Designing a nanobody against a BolA family protein

The site on this BolA family protein from an unclassified Polynucleobacter poses a mixed chemical problem. Across helices, strands and loops, nonpolar side chains lie among charged groups and histidines, whose rings can both stack and form hydrogen bonds. A binder has to cover the greasy parts without burying polar groups unpartnered.

The target sequence, possibly one domain of the protein: MDTSNSTSRNGRIDKYEVALKQALPIDSLKIEDESHLHAGHVGAQGGAGHYRIFIKTPAFNGLTRVQQHRLVYDALSAWMPDEIHALAIVIQ

The starting nanobody, 118 residues long: EVQLQESGGGLVQAGGSLRLSCAASGSTIDDKDVGWYRQAPGKQREVVAVIYIGGIIKYVDSVKGRFTISRDNAKNTVYLQMNSLKPEDTAVYYCNVIDPLSDFKDEWGKGTLVTVSS

Structure prediction before any mutation:
Amino acid sequence: MDTSNSTSRNGRIDKYEVALKQALPIDSLKIEDESHLHAGHVGAQGGAGHYRIFIKTPAFNGLTRVQQHRLVYDALSAWMPDEIHALAIVIQ
Amino acid sequence: EVQLQESGGGLVQAGGSLRLSCAASGSTIDDKDVGWYRQAPGKQREVVAVIYIGGIIKYVDSVKGRFTISRDNAKNTVYLQMNSLKPEDTAVYYCNVIDPLSDFKDEWGKGTLVTVSS
Repeated sequence: MDTSNSTSRNGRIDKYEVALKQALPIDSLKIEDESHLHAGHVGAQGGAGHYRIFIKTPAFNGLTRVQQHRLVYDALSAWMPDEIHALAIVIQ
Repeated sequence: EVQLQESGGGLVQAGGSLRLSCAASGSTIDDKDVGWYRQAPGKQREVVAVIYIGGIIKYVDSVKGRFTISRDNAKNTVYLQMNSLKPEDTAVYYCNVIDPLSDFKDEWGKGTLVTVSS
């Protein structure tokens, strides 16, 4: 069994964390799959999920919220929109 | 709350063009993710194009080079320019808005039908 399959839902959070840690200096990071709270939304029918990212990083210093979102979206863009339908960022 | 109303759908021959509009009211969309999705009879709704907060734009492969998503923040409106239309583009097209800065408000319009005849 291929335990490195990054496209399975169980493996999605791990690879997002890796990508964020590779792109940004991370003080703390937690990603929650909130797709169960949005079951029945038509955007989730293709297997794309809803994720909430709790993140503290000095890379956000001096940036607007739009700029902060851009950094996260750039790091995860390979999986948008196919795996990530909606992504919320909670800044610690 | 955001309310969304699509328009611009209709019957068009293959090779033709349509421009869809999605007028938003109740809140501004300039700080939100905005997108177009479509649903053909008997199929799941699929993404067509999204403009993410911060300006990243993504398209599904089948429409790249033919469709262009844009927004006019002064009019609080999202557009989908559809060129070189094909019969497989036939679907109900839905506008979507997601607020990534707060509680994931996932808002959908009622849809506009696009029919492409061969």

Numbering is sequential along each chain, not by an antibody scheme. All structures and effects on binding here are computed, from a model's judgment of the interface, and none is measured. Each variant changes the nanobody and is compared with the parent, the best design up to that point.

What happens when Tyr52 to Ile in CDR2 is combined with Leu101 to Gly in CDR3?

Prediction: The modelled interface deteriorates sharply, and the variant has no reliable placement. In the parent, Tyr52 lies against the target's Tyr73 and Met80, and Leu101 against its Arg65 and His69. Shrinking both side chains probably removes too much nonpolar cover.

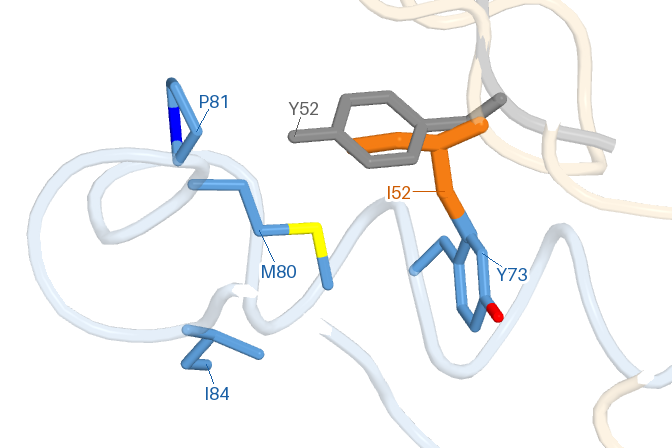
Tyr52 to Ile near the target's Tyr73, Met80 and Pro81, with the old side chain gray, the new one orange and target residues blue. Each close-up shows one of several predicted models, with close polar atoms joined by dashes; a bond that most other predictions lack is treated as absent in the text.

How does CDR2 take Tyr52 to Phe with Ile53 to Phe?

Prediction: The variant ranks lower. Phe52 keeps the target's Tyr73 and Met80 and adds Pro81, while Phe53 keeps Val66 and His69 but loses Tyr73. The binder's Asp33 also loses its hydrogen bond to Tyr73. A looser hold on that ring may outweigh a new salt bridge from the binder's Asp103 to the target's Arg52.

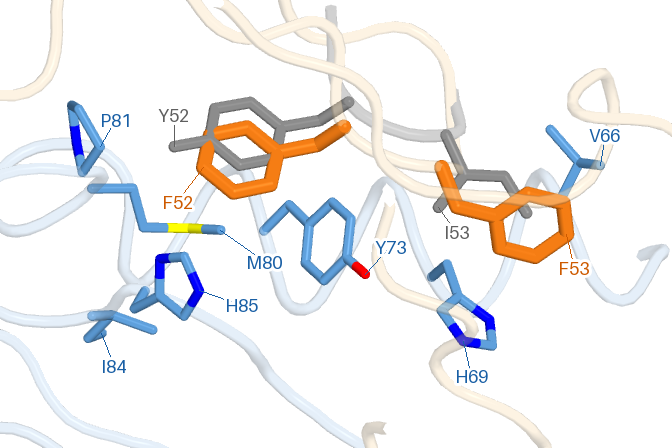
Tyr52 to Phe and Ile53 to Phe, with the target's Val66, His69, Tyr73 and Met80.

What about Asp33 to Asn in CDR1, alongside Leu101 to Met?

Prediction: Computed binding goes up, and this variant becomes the parent. Met101 keeps the target's Arg65 and His69 and also reaches Val66, perhaps because an unbranched, flexible chain follows the helix more easily. Neutral Asn33 only grazes the target's Tyr73, so the old hydrogen bond seems dispensable. Neither change can be credited alone.

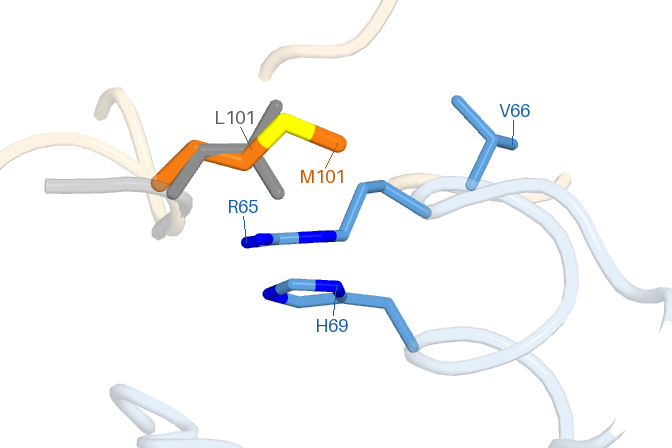
Leu101 to Met beside the target's Arg65, Val66 and His69.

What follows from Pro100 to Ile and Asp106 to Tyr, both in CDR3?

Prediction: Predicted binding is much weaker, with no dependable pose. The parent's Pro100 rests on the target's His69, and its Asp106 now only brushes His41 and His85. Losing proline may loosen the loop, and tyrosine may crowd the histidines.

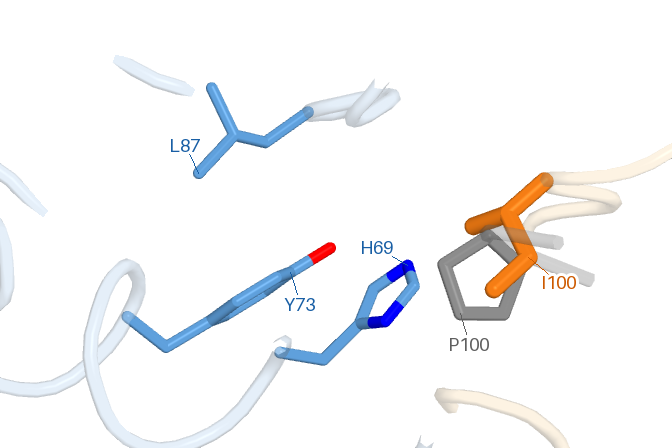
Pro100 to Ile, laid onto the parent's pose, near the target's His69, Tyr73 and Leu87.

How does Tyr52 to Phe fare with Ile53 to Trp?

Prediction: This variant ranks far lower and cannot be placed with certainty. Phe52 held the target's Tyr73 and Met80 in an earlier variant, so suspicion falls on Trp53. Its double ring may not fit where isoleucine nestles among the target's Val66, His69 and Tyr73.

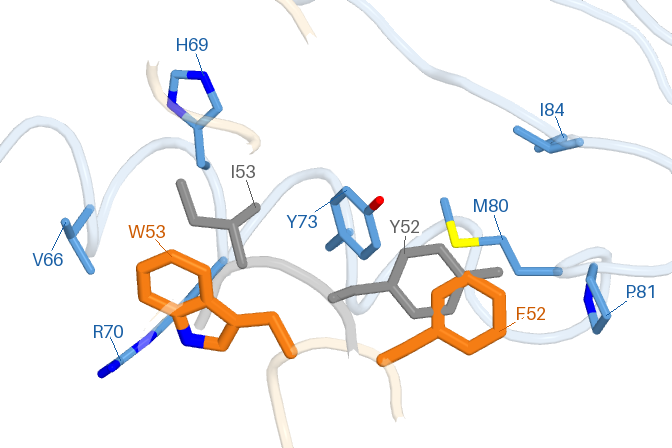
Ile53 to Trp and Tyr52 to Phe, with the target's Val66, His69, Tyr73 and Met80.

What does Asn33 to Phe do together with Ile98 to Leu in CDR3?

Prediction: Computed binding drops steeply, leaving the pose uncertain. In the parent, Asn33 skims the target's Tyr73 and Ile98 leans on its His85. A ring at 33 could crowd the interface, but these sparse contacts do not explain so large a loss.

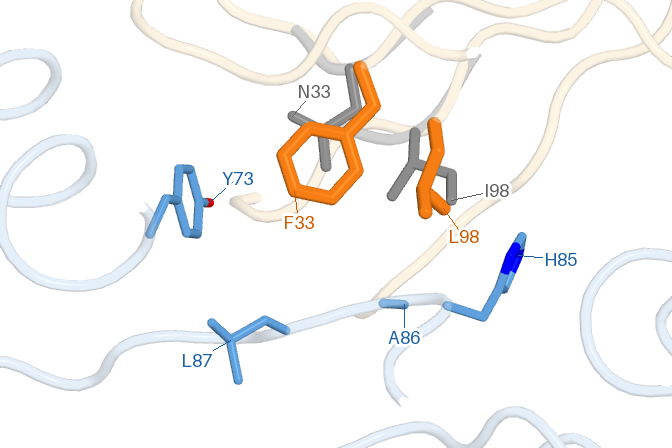
Asn33 to Phe and Ile98 to Leu near the target's Tyr73, His85 and Ala86.

And Gly54 to Leu in CDR2, with Asp103 to Gln in CDR3?

Prediction: Predicted binding is greatly reduced, and no trustworthy pose emerges. The backbone of Gly54 hydrogen-bonds to the target's Arg70, and a side chain may disturb that close approach. Gln103 also removes a negative charge lying near the target's Arg52.

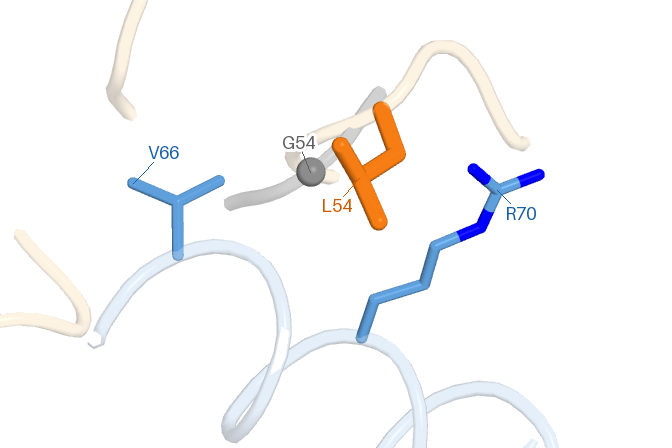
Gly54 to Leu beside the target's Val66 and Arg70.

What is the effect of Ile56 to Lys in CDR2 and Phe104 to Trp in CDR3?

Prediction: Predicted binding is weaker. Ile56 covers the target's Arg70, Tyr73 and Asp74, whereas Lys56 meets only Ser77, possibly repelled by the arginine. Trp104 keeps the target's His50, Ala86 and Ala88 but loses His38 and Leu87, suggesting that the smaller ring fits these strands better. A new backbone hydrogen bond from the binder's Pro100 to the target's His69 does not compensate.

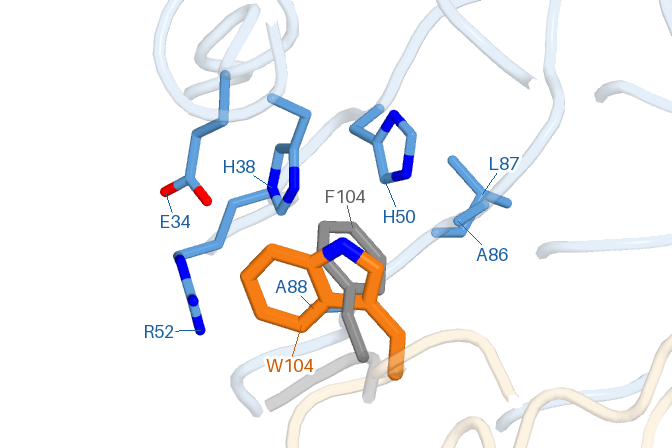
Phe104 to Trp among the target's His38, His50, Ala86, Leu87 and Ala88.

How do Lys58 to Met in CDR2 and Asn96 to Gln in CDR3 work out?

Prediction: The modelled interface deteriorates badly, with no settled pose. Lys58 hydrogen-bonds to the backbone of the target's Ser77 and lies along Met80 and Pro81. Methionine offers a similar chain but cannot donate that bond. Asn96 has no lasting target contact, so any effect there is probably indirect.

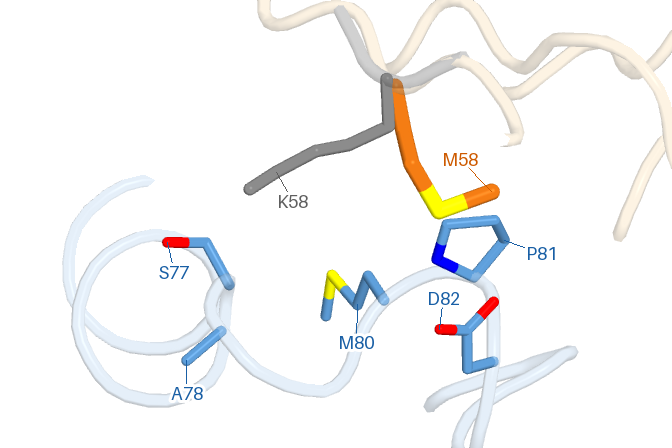
Lys58 to Met, laid onto the parent's pose, near the target's Ser77, Met80 and Pro81.

What comes of Gly54 to Phe paired with Ile98 to Gly?

Prediction: The pair ranks far lower. Phe54 trades the backbone hydrogen bond to the target's Arg70 for contact with Val66, His69 and Arg70, apparently displacing the binder's Ile53, which loses Val66, His69 and Tyr73. Gly98 lets go of the target's His85. New contacts from the binder's Val50 and Trp108 do not make up for this.

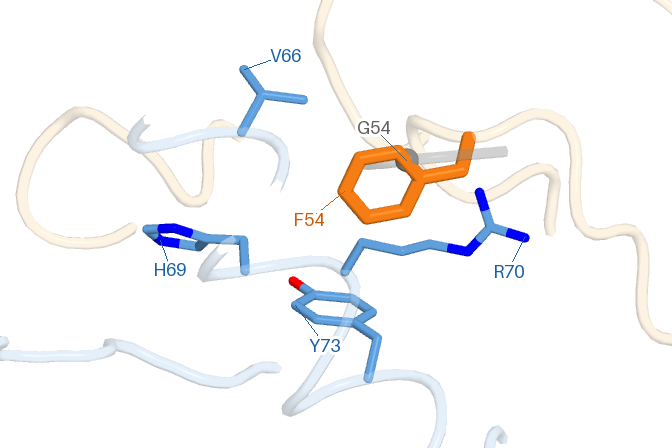
Gly54 to Phe with the target's Val66, His69, Arg70 and Tyr73.

What does CDR3 make of Ile98 to Glu with Asp106 to Ser?

Prediction: Predicted binding is improved, and both changes pass into the new parent. Glu98 keeps isoleucine's contact with the target's His85 and adds hydrogen bonds to His41, His50 and His85, which suit a carboxylate. Ser106 only grazes His41, and may help by removing a competing negative charge, though neither change is tested alone. The gain comes even as the binder's Met101 slips off the target's Val66.

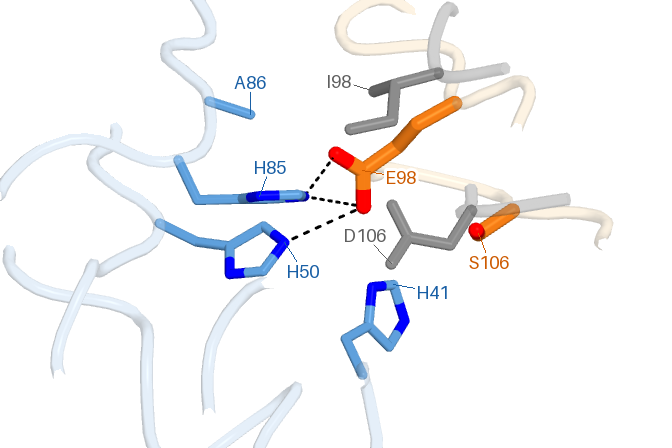
Ile98 to Glu and Asp106 to Ser, with the target's His41, His50 and His85.

Where do Gly54 to Tyr and Ser106 to Thr lead?

Prediction: Computed binding falls a long way, and the pose is unreliable. Tyrosine again puts bulk where the glycine backbone meets the target's Arg70. That seems a likelier cause than threonine's extra methyl group near the target's His41.

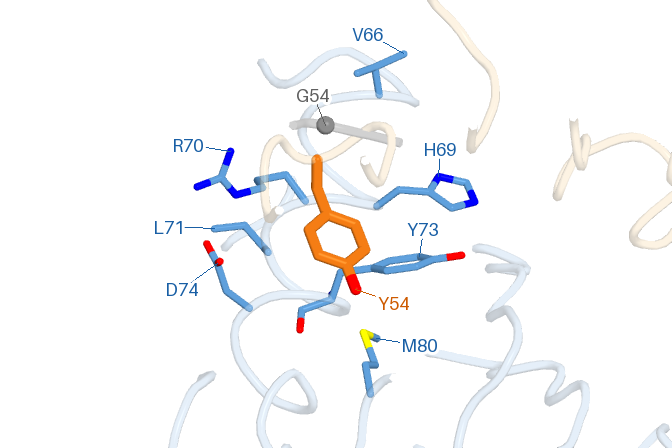
Gly54 to Tyr, laid onto the parent's pose, near the target's Val66, Arg70 and Tyr73.

How does CDR2 respond to Ile56 to Tyr and Lys58 to Gln?

Prediction: Predicted binding is far weaker, without a credible pose. Tyrosine may be too large for isoleucine's place against the target's Arg70, Tyr73 and Asp74. Glutamine can donate a hydrogen bond but, being shorter than lysine and uncharged, may miss the backbone of the target's Ser77.

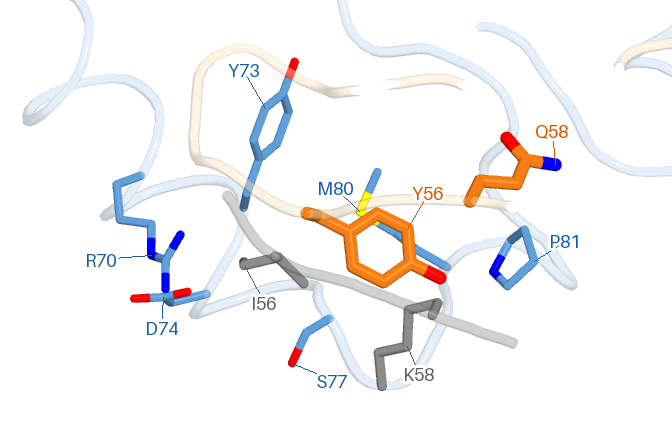
Ile56 to Tyr and Lys58 to Gln along the target's Arg70, Tyr73, Asp74 and Ser77.

What if Pro100 to Ile comes with Ser106 to Asn?

Prediction: The variant ranks much lower. Ile100 still touches the target's His69. Asn106 gains a hydrogen bond to the target's His41 while the binder's Glu98 loses its own, suggesting competition for that ring. The loss of proline's rigidity may also matter.

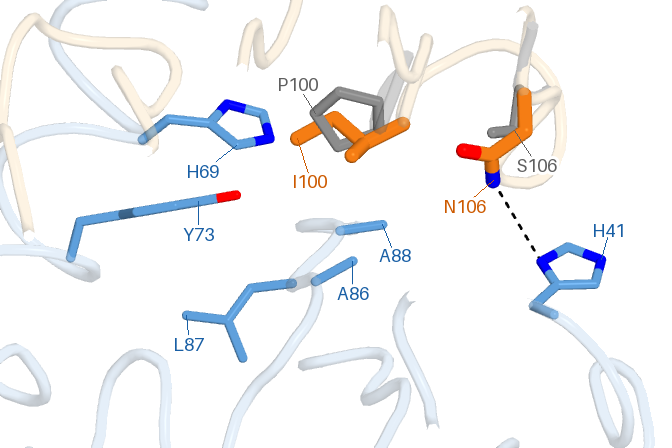
Pro100 to Ile and Ser106 to Asn, with the target's His41, His69 and Tyr73.

What happens with Tyr52 to Val and Ser106 to Gln?

Prediction: The modelled interface deteriorates severely, and its geometry is uncertain. Valine is probably too short to span the target's Tyr73 and Met80 as the ring does, and glutamine may intrude near its His41.

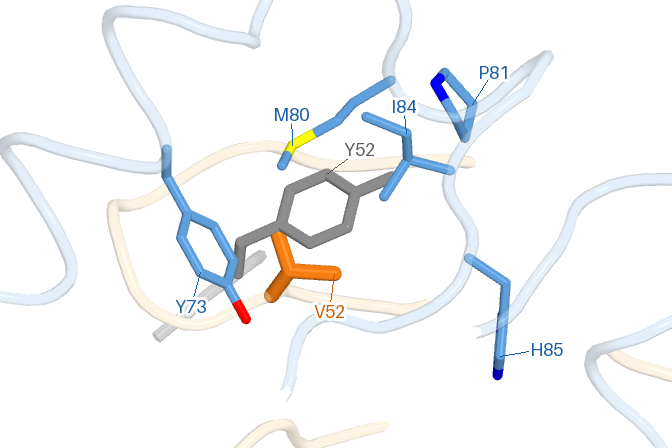
Tyr52 to Val near the target's Tyr73, Met80 and Pro81.

How do Glu98 to Ile and Pro100 to Ala play out?

Prediction: Computed binding goes down heavily, with no firm pose. Isoleucine cannot supply glutamate's hydrogen bonds to the target's His41, His50 and His85. Earlier parents tolerate Ile98, however, so the absence of Asp106, or of proline against the target's His69, probably contributes.

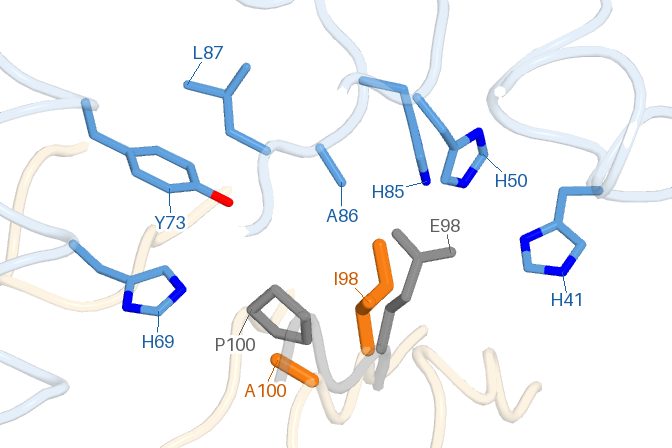
Glu98 to Ile and Pro100 to Ala, laid onto the parent's pose, with the target's His41, His50, His69 and His85.

What about Tyr52 to Leu together with Gly54 to Tyr?

Prediction: Predicted binding is sharply reduced, and the placement is doubtful. Leucine removes the ring lying on the target's Tyr73 and Met80, while Tyr54 adds bulk beside its Arg70. Either could be responsible.

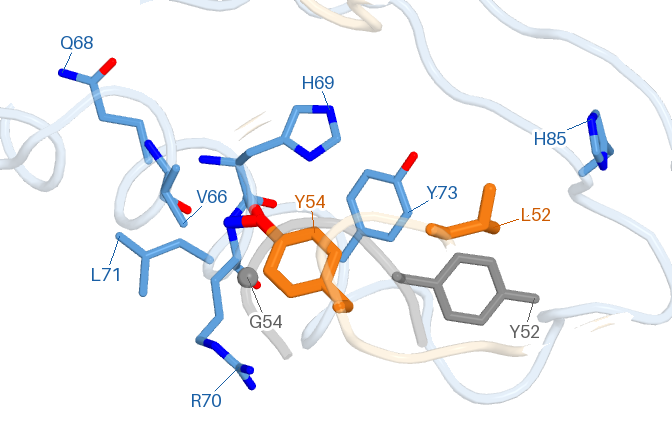
Gly54 to Tyr and Tyr52 to Leu near the target's His69, Arg70 and Tyr73.

The best design overall carries Asp33 to Asn, Ile98 to Glu, Leu101 to Met and Asp106 to Ser. It ranks far higher than the start, and its interface is modelled with confidence.

Its sequence: EVQLQESGGGLVQAGGSLRLSCAASGSTIDDKNVGWYRQAPGKQREVVAVIYIGGIIKYVDSVKGRFTISRDNAKNTVYLQMNSLKPEDTAVYYCNVEDPMSDFKSEWGKGTLVTVSS

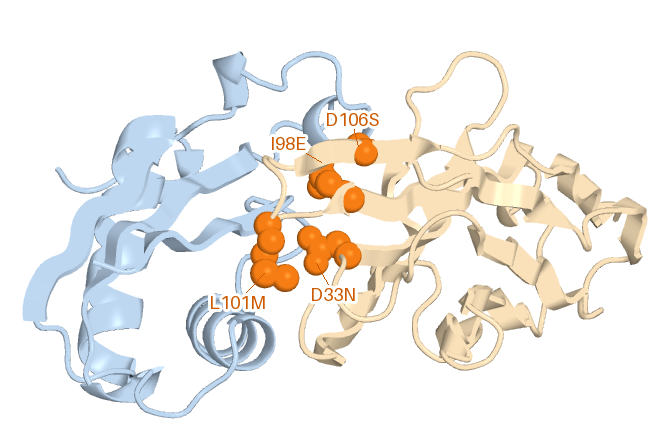
The whole final complex, with the target pale blue, the binder pale orange and side chains that differ from the start as orange spheres.

What does this target want from a binder? Since every change comes in a pair, the lessons for single positions are inferences. Along the target's helix from Arg65 to Ser77, the predictions favor a close, mostly nonpolar fit: the binder's aromatic Tyr52, compact Ile53 and Ile56, rigid Pro100 and flexible Met101. Gly54 and Lys58 secure that fit with hydrogen bonds to the target's Arg70 and Ser77.

At the target's His41, His50 and His85, the predictions favor a carboxylate at binder position 98 with a small serine at 106. Phe104 covers the neighbouring strands, and Asp103 pairs with the target's Arg52 despite the like charge of its Glu34 nearby. They disfavor aliphatic residues at 52, rings at 53, bulk at 54, lysine or tyrosine at 56, tryptophan at 104, anything larger than serine at 106 beside Glu98, and replacing Lys58 or Pro100.